Interviewer: The target is a VapC family toxin from a Chloroflexia type II toxin-antitoxin system, possibly just one domain: MAIYYADSSALTKRHVVEVGTPWVQALTDSAAGHGFITSRMSVVEVISALNRRQRERMINTVQYMRISTDFMGLCATTYQLVEVTEEVIDRARHLLEQHALRAYDAVQLASALLTDQIVRAGGDPPLLFLAADDRLLTVAQLEGLVVDNPNWHP

The starting design is an 85-residue minibinder: EKSLLDQLIELYREYKERKGEAALKIFFSIVAKYAWKILEDELEKAETKEELKEVARKKFGELTEDQKEFLDELFDAILEEKRRR

The two are predicted to dock like this:
């Protein structure tokens, strides 16, 4: 059993068939017994990514409705959604002062770092941070997270 | 060439048969946000289920039983969505 913190880019891979989708699907299968944590902000980010794919005609309206229904269903049953607290925002601000990150990448990384603190304080192994963006993963490693990328698992 | 309505009815049946009530609730909450693609501009004026039935009747004419079943649930979801605004 492992504890994963998934950035929205990794979650999008689970629901939209791309490089690494079978690997993410296997990790999130209930038989694997892994914990999956993400920010509540990931709902906004994944839905934004799906809407962009629809506008670009990479998925149609019915595919959008199916994928978004399945994603929201997993948010209710499988993914543990953590809140964007004042502490998360403060940490994200410090990360932006130290690293070239997009605002929502900084919020996700801050959320993952605070979650990792809680996991380690509970005596569990460090969480694994999942993202499909190598630049974000480089910053995550500099901040002390163990990382992985769906794109490395074709 | 299947219409959007027909494609959504097929997806509705899949969720009803295989996924259960919780998945259907999520499905209709999402579909209700796209109801303007189905019912167009007159959607905004309708405030009751009877008004929504009239919008659908005007747009699609006589409804099949499958269409009535789907739209009945969609109308409830549309009205719920309007209350949240």
């Amino acid at each position: 059993m492992a504890i994963y913190y998934a950035d929205s880019s990794a979650l999008t891979k689970r629901h939209v068939v791309e490089v690494g989708t079978p690997w993410v699907q296997a990790l999130t299968d209930s038989a694997a017994g892994h914990g999956f944590i993400t920010s509540r902000m990931s709902v906004v980010e994944v839905i934004s990514a799906l809407n962009r794919r629809q506008r670009e005609r990479m998925i149609n309206t019915v595919q959008y409705m199916r994928i978004s229904t399945d994603f929201m269903g997993l948010c209710a049953t499988t993914y543990q959604l953590v809140e964007v607290t004042e502490e998360v925002i403060d940490r994200a601000r410090h990360l932006l002062e130290q690293h070239a990150l997009r605002a929502y990448d900084a919020v996700q990384l801050a959320s993952a770092l605070l979650t990792d603190q809680i996991v380690r304080a509970g005596g569990d192994p460090p969480l694994l941070f999942l993202a499909a963006d190598d630049r974000l993963l480089t910053v995550a490693q500099l901040e002390g997270l163990v990382v992985d990328n769906p794109n490395w698992h074709p | 060439e299947k219409s959007l309505l027909d494609q959504l009815i097929e997806l509705y049946r899949e969720y009803k048969e295989r996924k259960g009530e919780a998945a259907l609730k999520i499905f209709f909450s999402i579909v209700a946000k796209y109801a303007w693609k189905i019912l167009e501009d007159e959607l905004e004026k309708a405030e009751t289920k009877e008004e929504l039935k009239e919008v659908a009747r005007k747009k699609f004419g006589e409804l099949t039983e499958d269409q009535k079943e789907f739209l009945d649930e969609l109308f409830d979801a549309i009205l719920e969505e309007k209350r949240r605004r």

Where do they meet?

Designer: The binder's first two helices lie against a helical stretch of the target that includes Thr61, Val62, Met65, Arg66, Thr69, Asp70 and Met72. The structures and binding effects here may be plausible, but all are computed rather than measured.

Interviewer: The opening round is L4K. In helix 1, the binder's Leu4 rests on the target's Thr61. Which way would binding move?

Designer: Downward, the prediction says, and no reliable bound arrangement emerges. A charge may be unwelcome where leucine offers nonpolar contact.

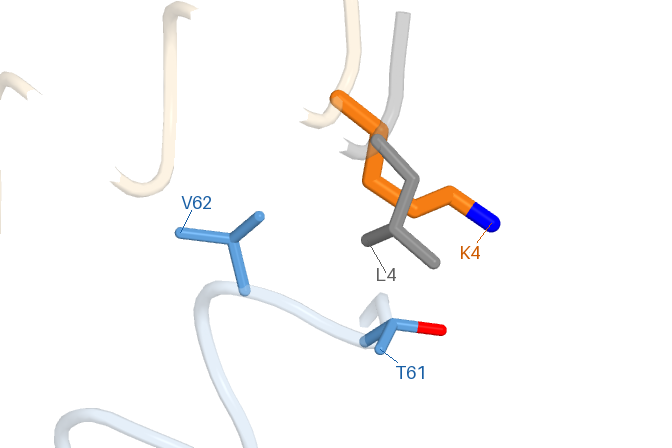
L4K beside the target's Thr61 and Val62, with the old side chain gray, the new one orange and target residues blue. Only one of the repeated predictions is pictured each time, with dashes for its possible hydrogen bonds; the description keeps to bonds found in a majority of the models.

Interviewer: F27V changes the binder's Phe27, in helix 2, which grazes the target's Thr69. Stronger or weaker?

Designer: Much weaker in the model, with no dependable placement on the target. So light a contact hardly explains that; the ring may support the binder's own helix packing.

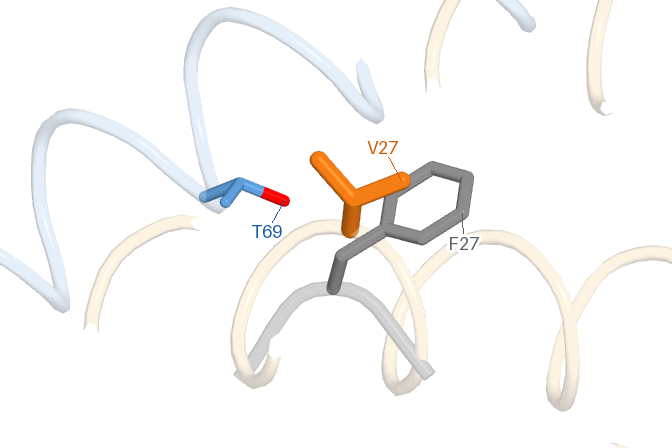
F27V, laid onto the earlier pose, with the target's Thr69.

Interviewer: The binder's Lys37, in helix 2, brushes the target's Gln54 and Thr61. True or false: K37F strengthens binding.

Designer: False; predicted binding is essentially unchanged. The phenylalanine finds no lasting contact, and the binder's Val31 stops packing against the target's Met65. The starting design remains the current lead.

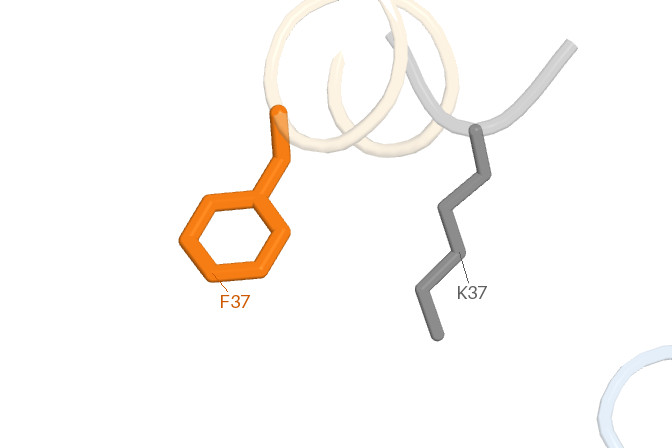
K37F, with the old binder laid onto the new pose and no target residue close enough to draw.

Interviewer: The binder's Ile9, in helix 1, has no steady contact with the target. Does I9V make the association less stable?

Designer: No, it is predicted to become more stable, so I9V enters the current lead. Valine makes no lasting contact either, leaving the gain unexplained by the interface.

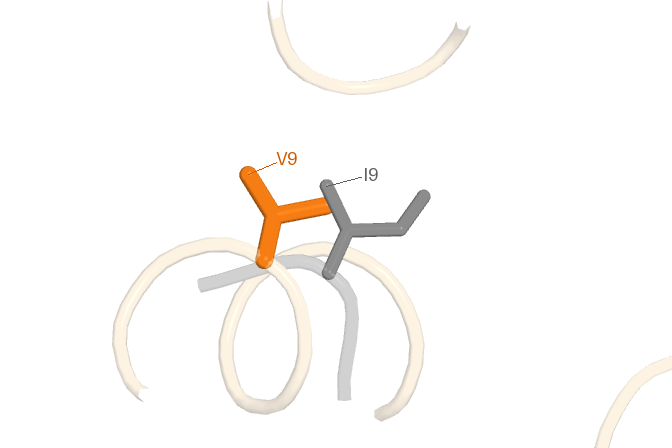
I9V, with no target residue close enough to draw.

Interviewer: A23V and I30V come together in helix 2. The binder's Ala23 skims the target's Thr69, while Ile30 sits against Met65, Ser68 and Thr69. Tighter or looser than the current lead?

Designer: Tighter, as modelled, and both carry forward. Val23 lightly touches Thr69 and Gly73, and Val30 keeps only Met65. The binder's Tyr34 gains a hydrogen bond to the target's Gln54 and packing on Thr61. The helix may settle better, but neither edit can be credited alone.

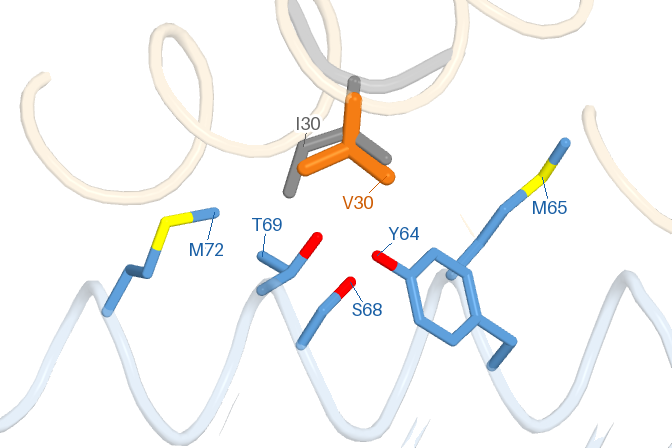
I30V among the target's Tyr64, Met65, Ser68, Thr69 and Met72.

Interviewer: In helix 1, the binder's Tyr15 lies against the target's Thr69 and Asp70, and hydrogen-bonds to Asp70 and the Arg66 backbone. Where would Y15D send binding?

Designer: Sharply downward, by the prediction. Aspartate forms a salt bridge with Arg66 but puts its negative charge near Asp70. The binder's Lys19 now pairs with Asp70 while approaching the like-charged Arg66, and Phe27 leans on Thr69. These contacts apparently cannot replace tyrosine's packing and hydrogen bonds.

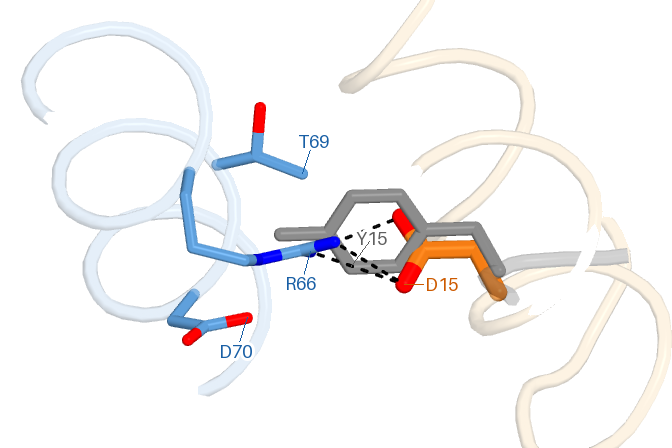
Y15D with the target's Arg66, Thr69 and Asp70.

Interviewer: This round combines L11K and E21G. The binder's Leu11, in helix 1, lies along the target's Arg66; Glu21, in helix 2, has no steady target contact. Stronger or weaker?

Designer: Far weaker in the prediction, which cannot settle on a complex. Lysine could repel Arg66, and glycine could loosen the helix, but their effects cannot be separated.

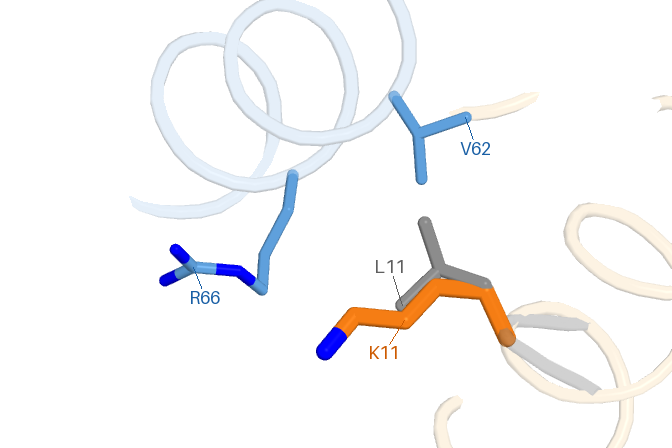
L11K, laid onto the earlier pose, with the target's Val62 and Arg66.

Interviewer: The binder's Val31, in helix 2, now only just reaches the target's Met65. True or false: V31I strengthens binding.

Designer: False; modelled binding gets weaker. Isoleucine does pack against Met65, so the contacts don't explain the loss. Its extra methyl may crowd neighboring side chains.

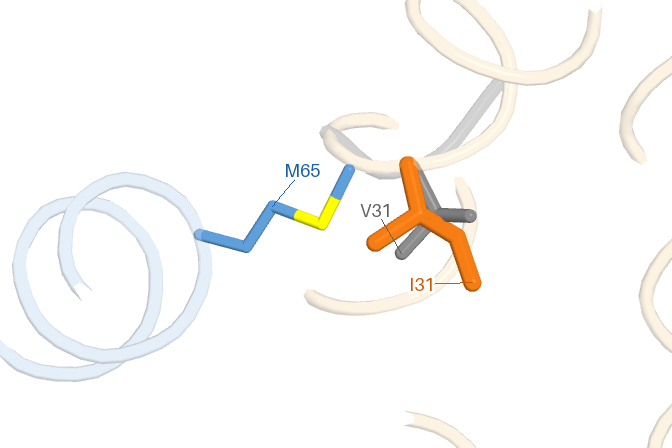
V31I beside the target's Met65.

Interviewer: The binder's Ala22, in helix 2, makes no lasting target contact. Does A22K destabilize the association?

Designer: No, the computed association becomes much more stable, and A22K joins the current lead. Lysine lies against the target's Ala76. No salt bridge appears, so its long, flexible chain may help by extending the packed surface.

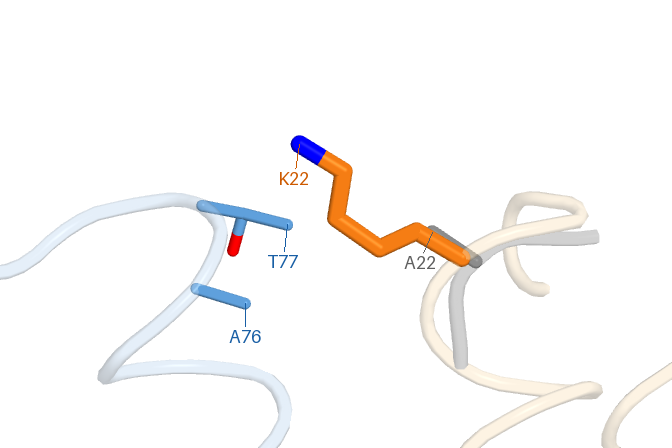
A22K with the target's Ala76 and Thr77.

Interviewer: The binder's Ile26, in helix 2, nestles against the target's Thr69 and Met72. Does the I26Y variant bind more tightly or more loosely?

Designer: Far more loosely, the model suggests. Tyrosine keeps both contacts and adds Ser68, but the binder's Lys22 comes off the target's Ala76. The bulky ring may prop this end of the helix away.

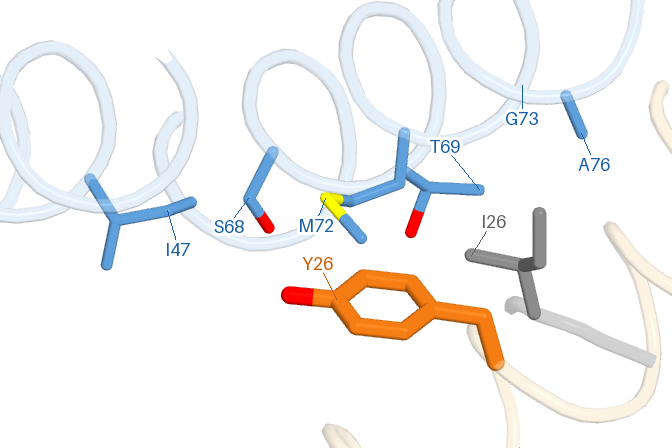
I26Y among the target's Ile47, Ser68, Thr69, Met72, Gly73 and Ala76.

Interviewer: The binder's Leu4 now just grazes the target's Val62. If the current lead acquires L4F, which way does binding go?

Designer: Downward, most likely, although the modelled ring packs against both Thr61 and Val62. With lysine also losing here, leucine's combination of moderate size and nonpolar character may suit this edge.

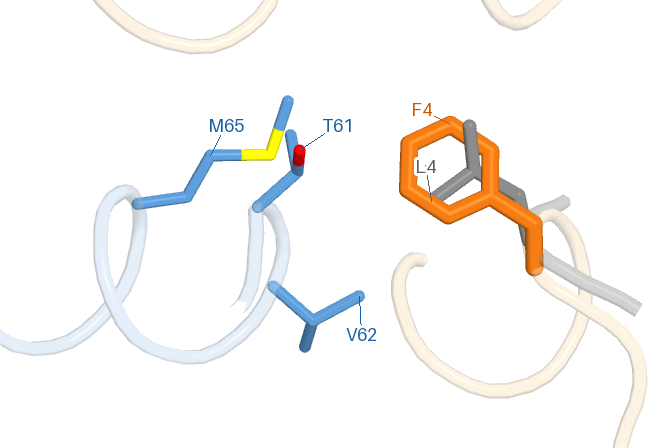
L4F with the target's Thr61, Val62 and Met65.

Interviewer: Y15D returns, now alongside Lys22. The binder's Tyr15 still rests on the target's Thr69 and hydrogen-bonds to Asp70 and the Arg66 backbone. Stronger or weaker?

Designer: Predicted to be much weaker again. Aspartate pairs with Arg66 but sits near Asp70, the binder's Lys19 approaches Arg66, and Phe27 packs against Thr69. The salt bridge seems a poor trade in either background.

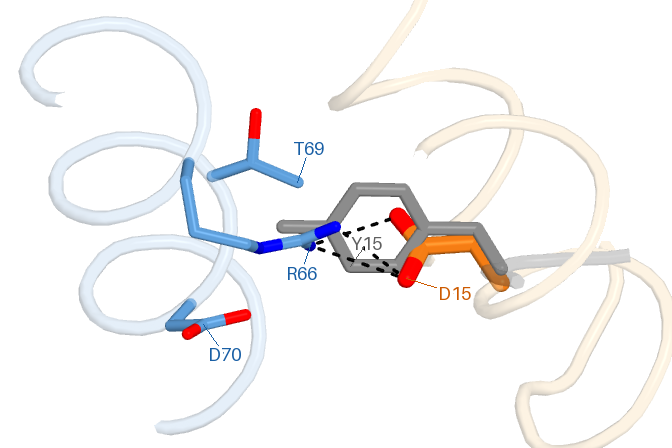
Y15D with the target's Arg66, Thr69 and Asp70.

Interviewer: Take L11A with Y15V. The binder's Leu11 covers the target's Val62 and Arg66, and Tyr15 has those same contacts. True or false: the pair strengthens binding.

Designer: False; predicted binding falls steeply. Ala11 retains only Arg66, and Val15 loses steady contact altogether. The binder's Lys22 gains a hydrogen bond to the target's Ala76 backbone, and Phe27 packs against Thr69. Helix 1 probably gives up too much surface, though each edit's share is unknown.

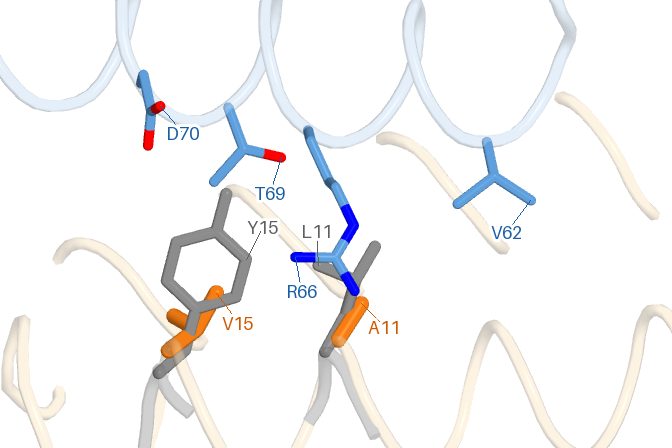
Y15V and L11A with the target's Val62, Arg66, Thr69 and Asp70.

Interviewer: The binder's Phe27 still only brushes the target's Thr69. Does F27T make the association less stable?

Designer: Yes, far less stable in the prediction, with no trustworthy bound position. Threonine and valine are both small and branched near the backbone, and either may leave a gap that the ring fills.

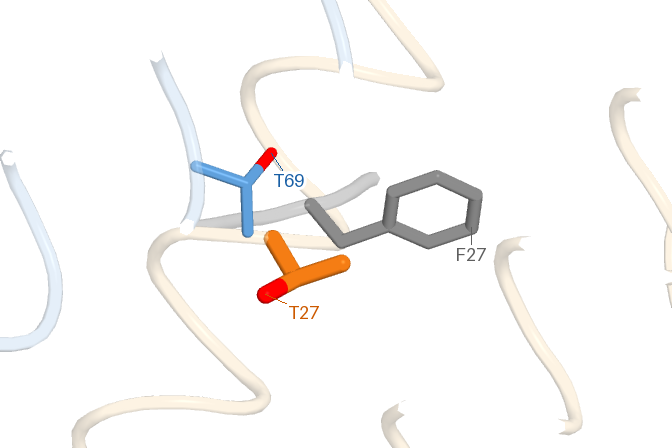
F27T, laid onto the earlier pose, with the target's Thr69.

Interviewer: Now K22L with F27Y. The binder's Lys22 rests on the target's Ala76, and Phe27 skims Thr69. Tighter or looser?

Designer: Much looser, as computed. Leu22 makes only glancing contact with Ala76 and Thr77, while Tyr27 packs against Thr69. Losing lysine's reach could hurt, as could burying a hydroxyl; this round cannot distinguish them.

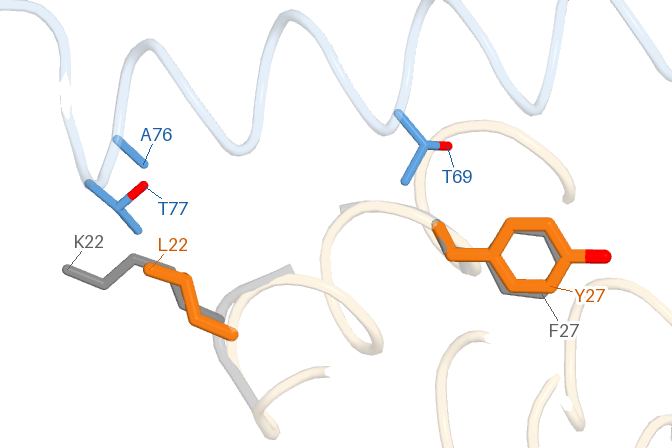
K22L and F27Y with the target's Thr69, Ala76 and Thr77.

Interviewer: Suppose the current lead takes K22W alone, replacing the lysine that lies on the target's Ala76. Which way would binding move?

Designer: Steeply downward, by the model. Tryptophan settles on Gly73 and Thr77 instead, and the binder's Tyr34 loses the target's Thr61. The rigid ring may shift helix 2 where a slender lysine can adapt.

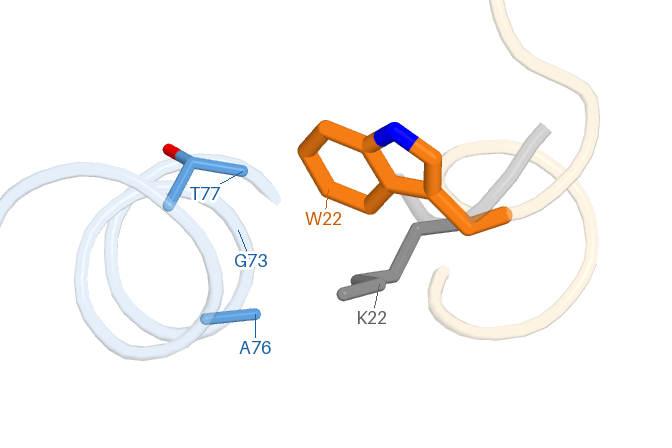
K22W with the target's Gly73, Ala76 and Thr77.

Interviewer: The binder's Val30 sits against the target's Met65. Is the V30A variant stronger or weaker?

Designer: Much weaker, according to the prediction. Alanine scarcely reaches Met65 and Thr69, and the binder's Leu8 also loses its hold on Met65. Valine serves where isoleucine once stood, but alanine seems too small to sustain this hydrophobic cluster.

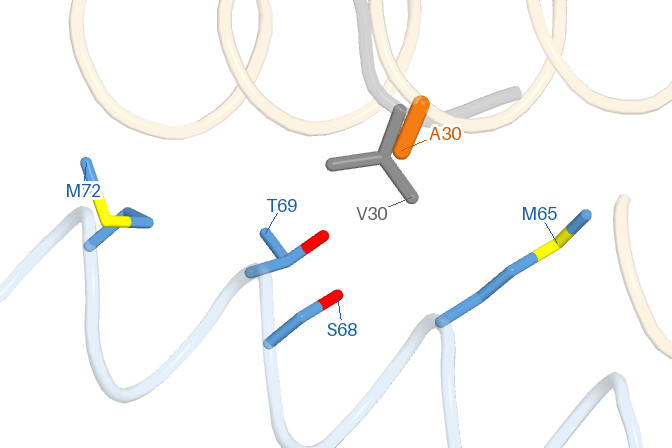
V30A with the target's Met65, Ser68, Thr69 and Met72.

Interviewer: Which design comes out best overall?

Designer: The one carrying I9V, A22K, A23V and I30V. It has a confidently modelled interface and is predicted to bind far better than the start: EKSLLDQLVELYREYKERKGEKVLKIFFSVVAKYAWKILEDELEKAETKEELKEVARKKFGELTEDQKEFLDELFDAILEEKRRR

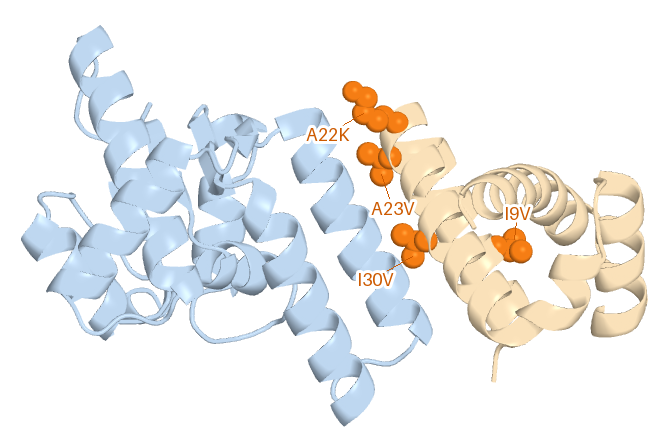
The final complex, target pale blue and binder pale orange, with side chains that differ from the start as orange spheres.

Interviewer: So what does this target want from a binder?

Designer: The predictions favor closely fitted nonpolar packing with a few polar anchors. On the binder's helix 1, Gln7 and Leu11 cover the target's Val62, Leu11 and Glu14 meet Arg66 through packing and a salt bridge, and Tyr15 rests on Thr69 while hydrogen-bonding to Asp70 and the Arg66 backbone. The binder's Leu8, Val30 and Tyr34 surround the target's Met65. Further along, a compact Ile26 fits the target's Thr69 and Met72, and a flexible Lys22 reaches Ala76.

They also favor keeping the binder's Leu4, Val9, Phe27 and Val31, despite little direct contact. They disfavor large rings at binder positions 4, 22 and 26, lysine at 4, aspartate at 15, small side chains at 27 and alanine at 30. Fit appears to matter more than simply touching more of this target.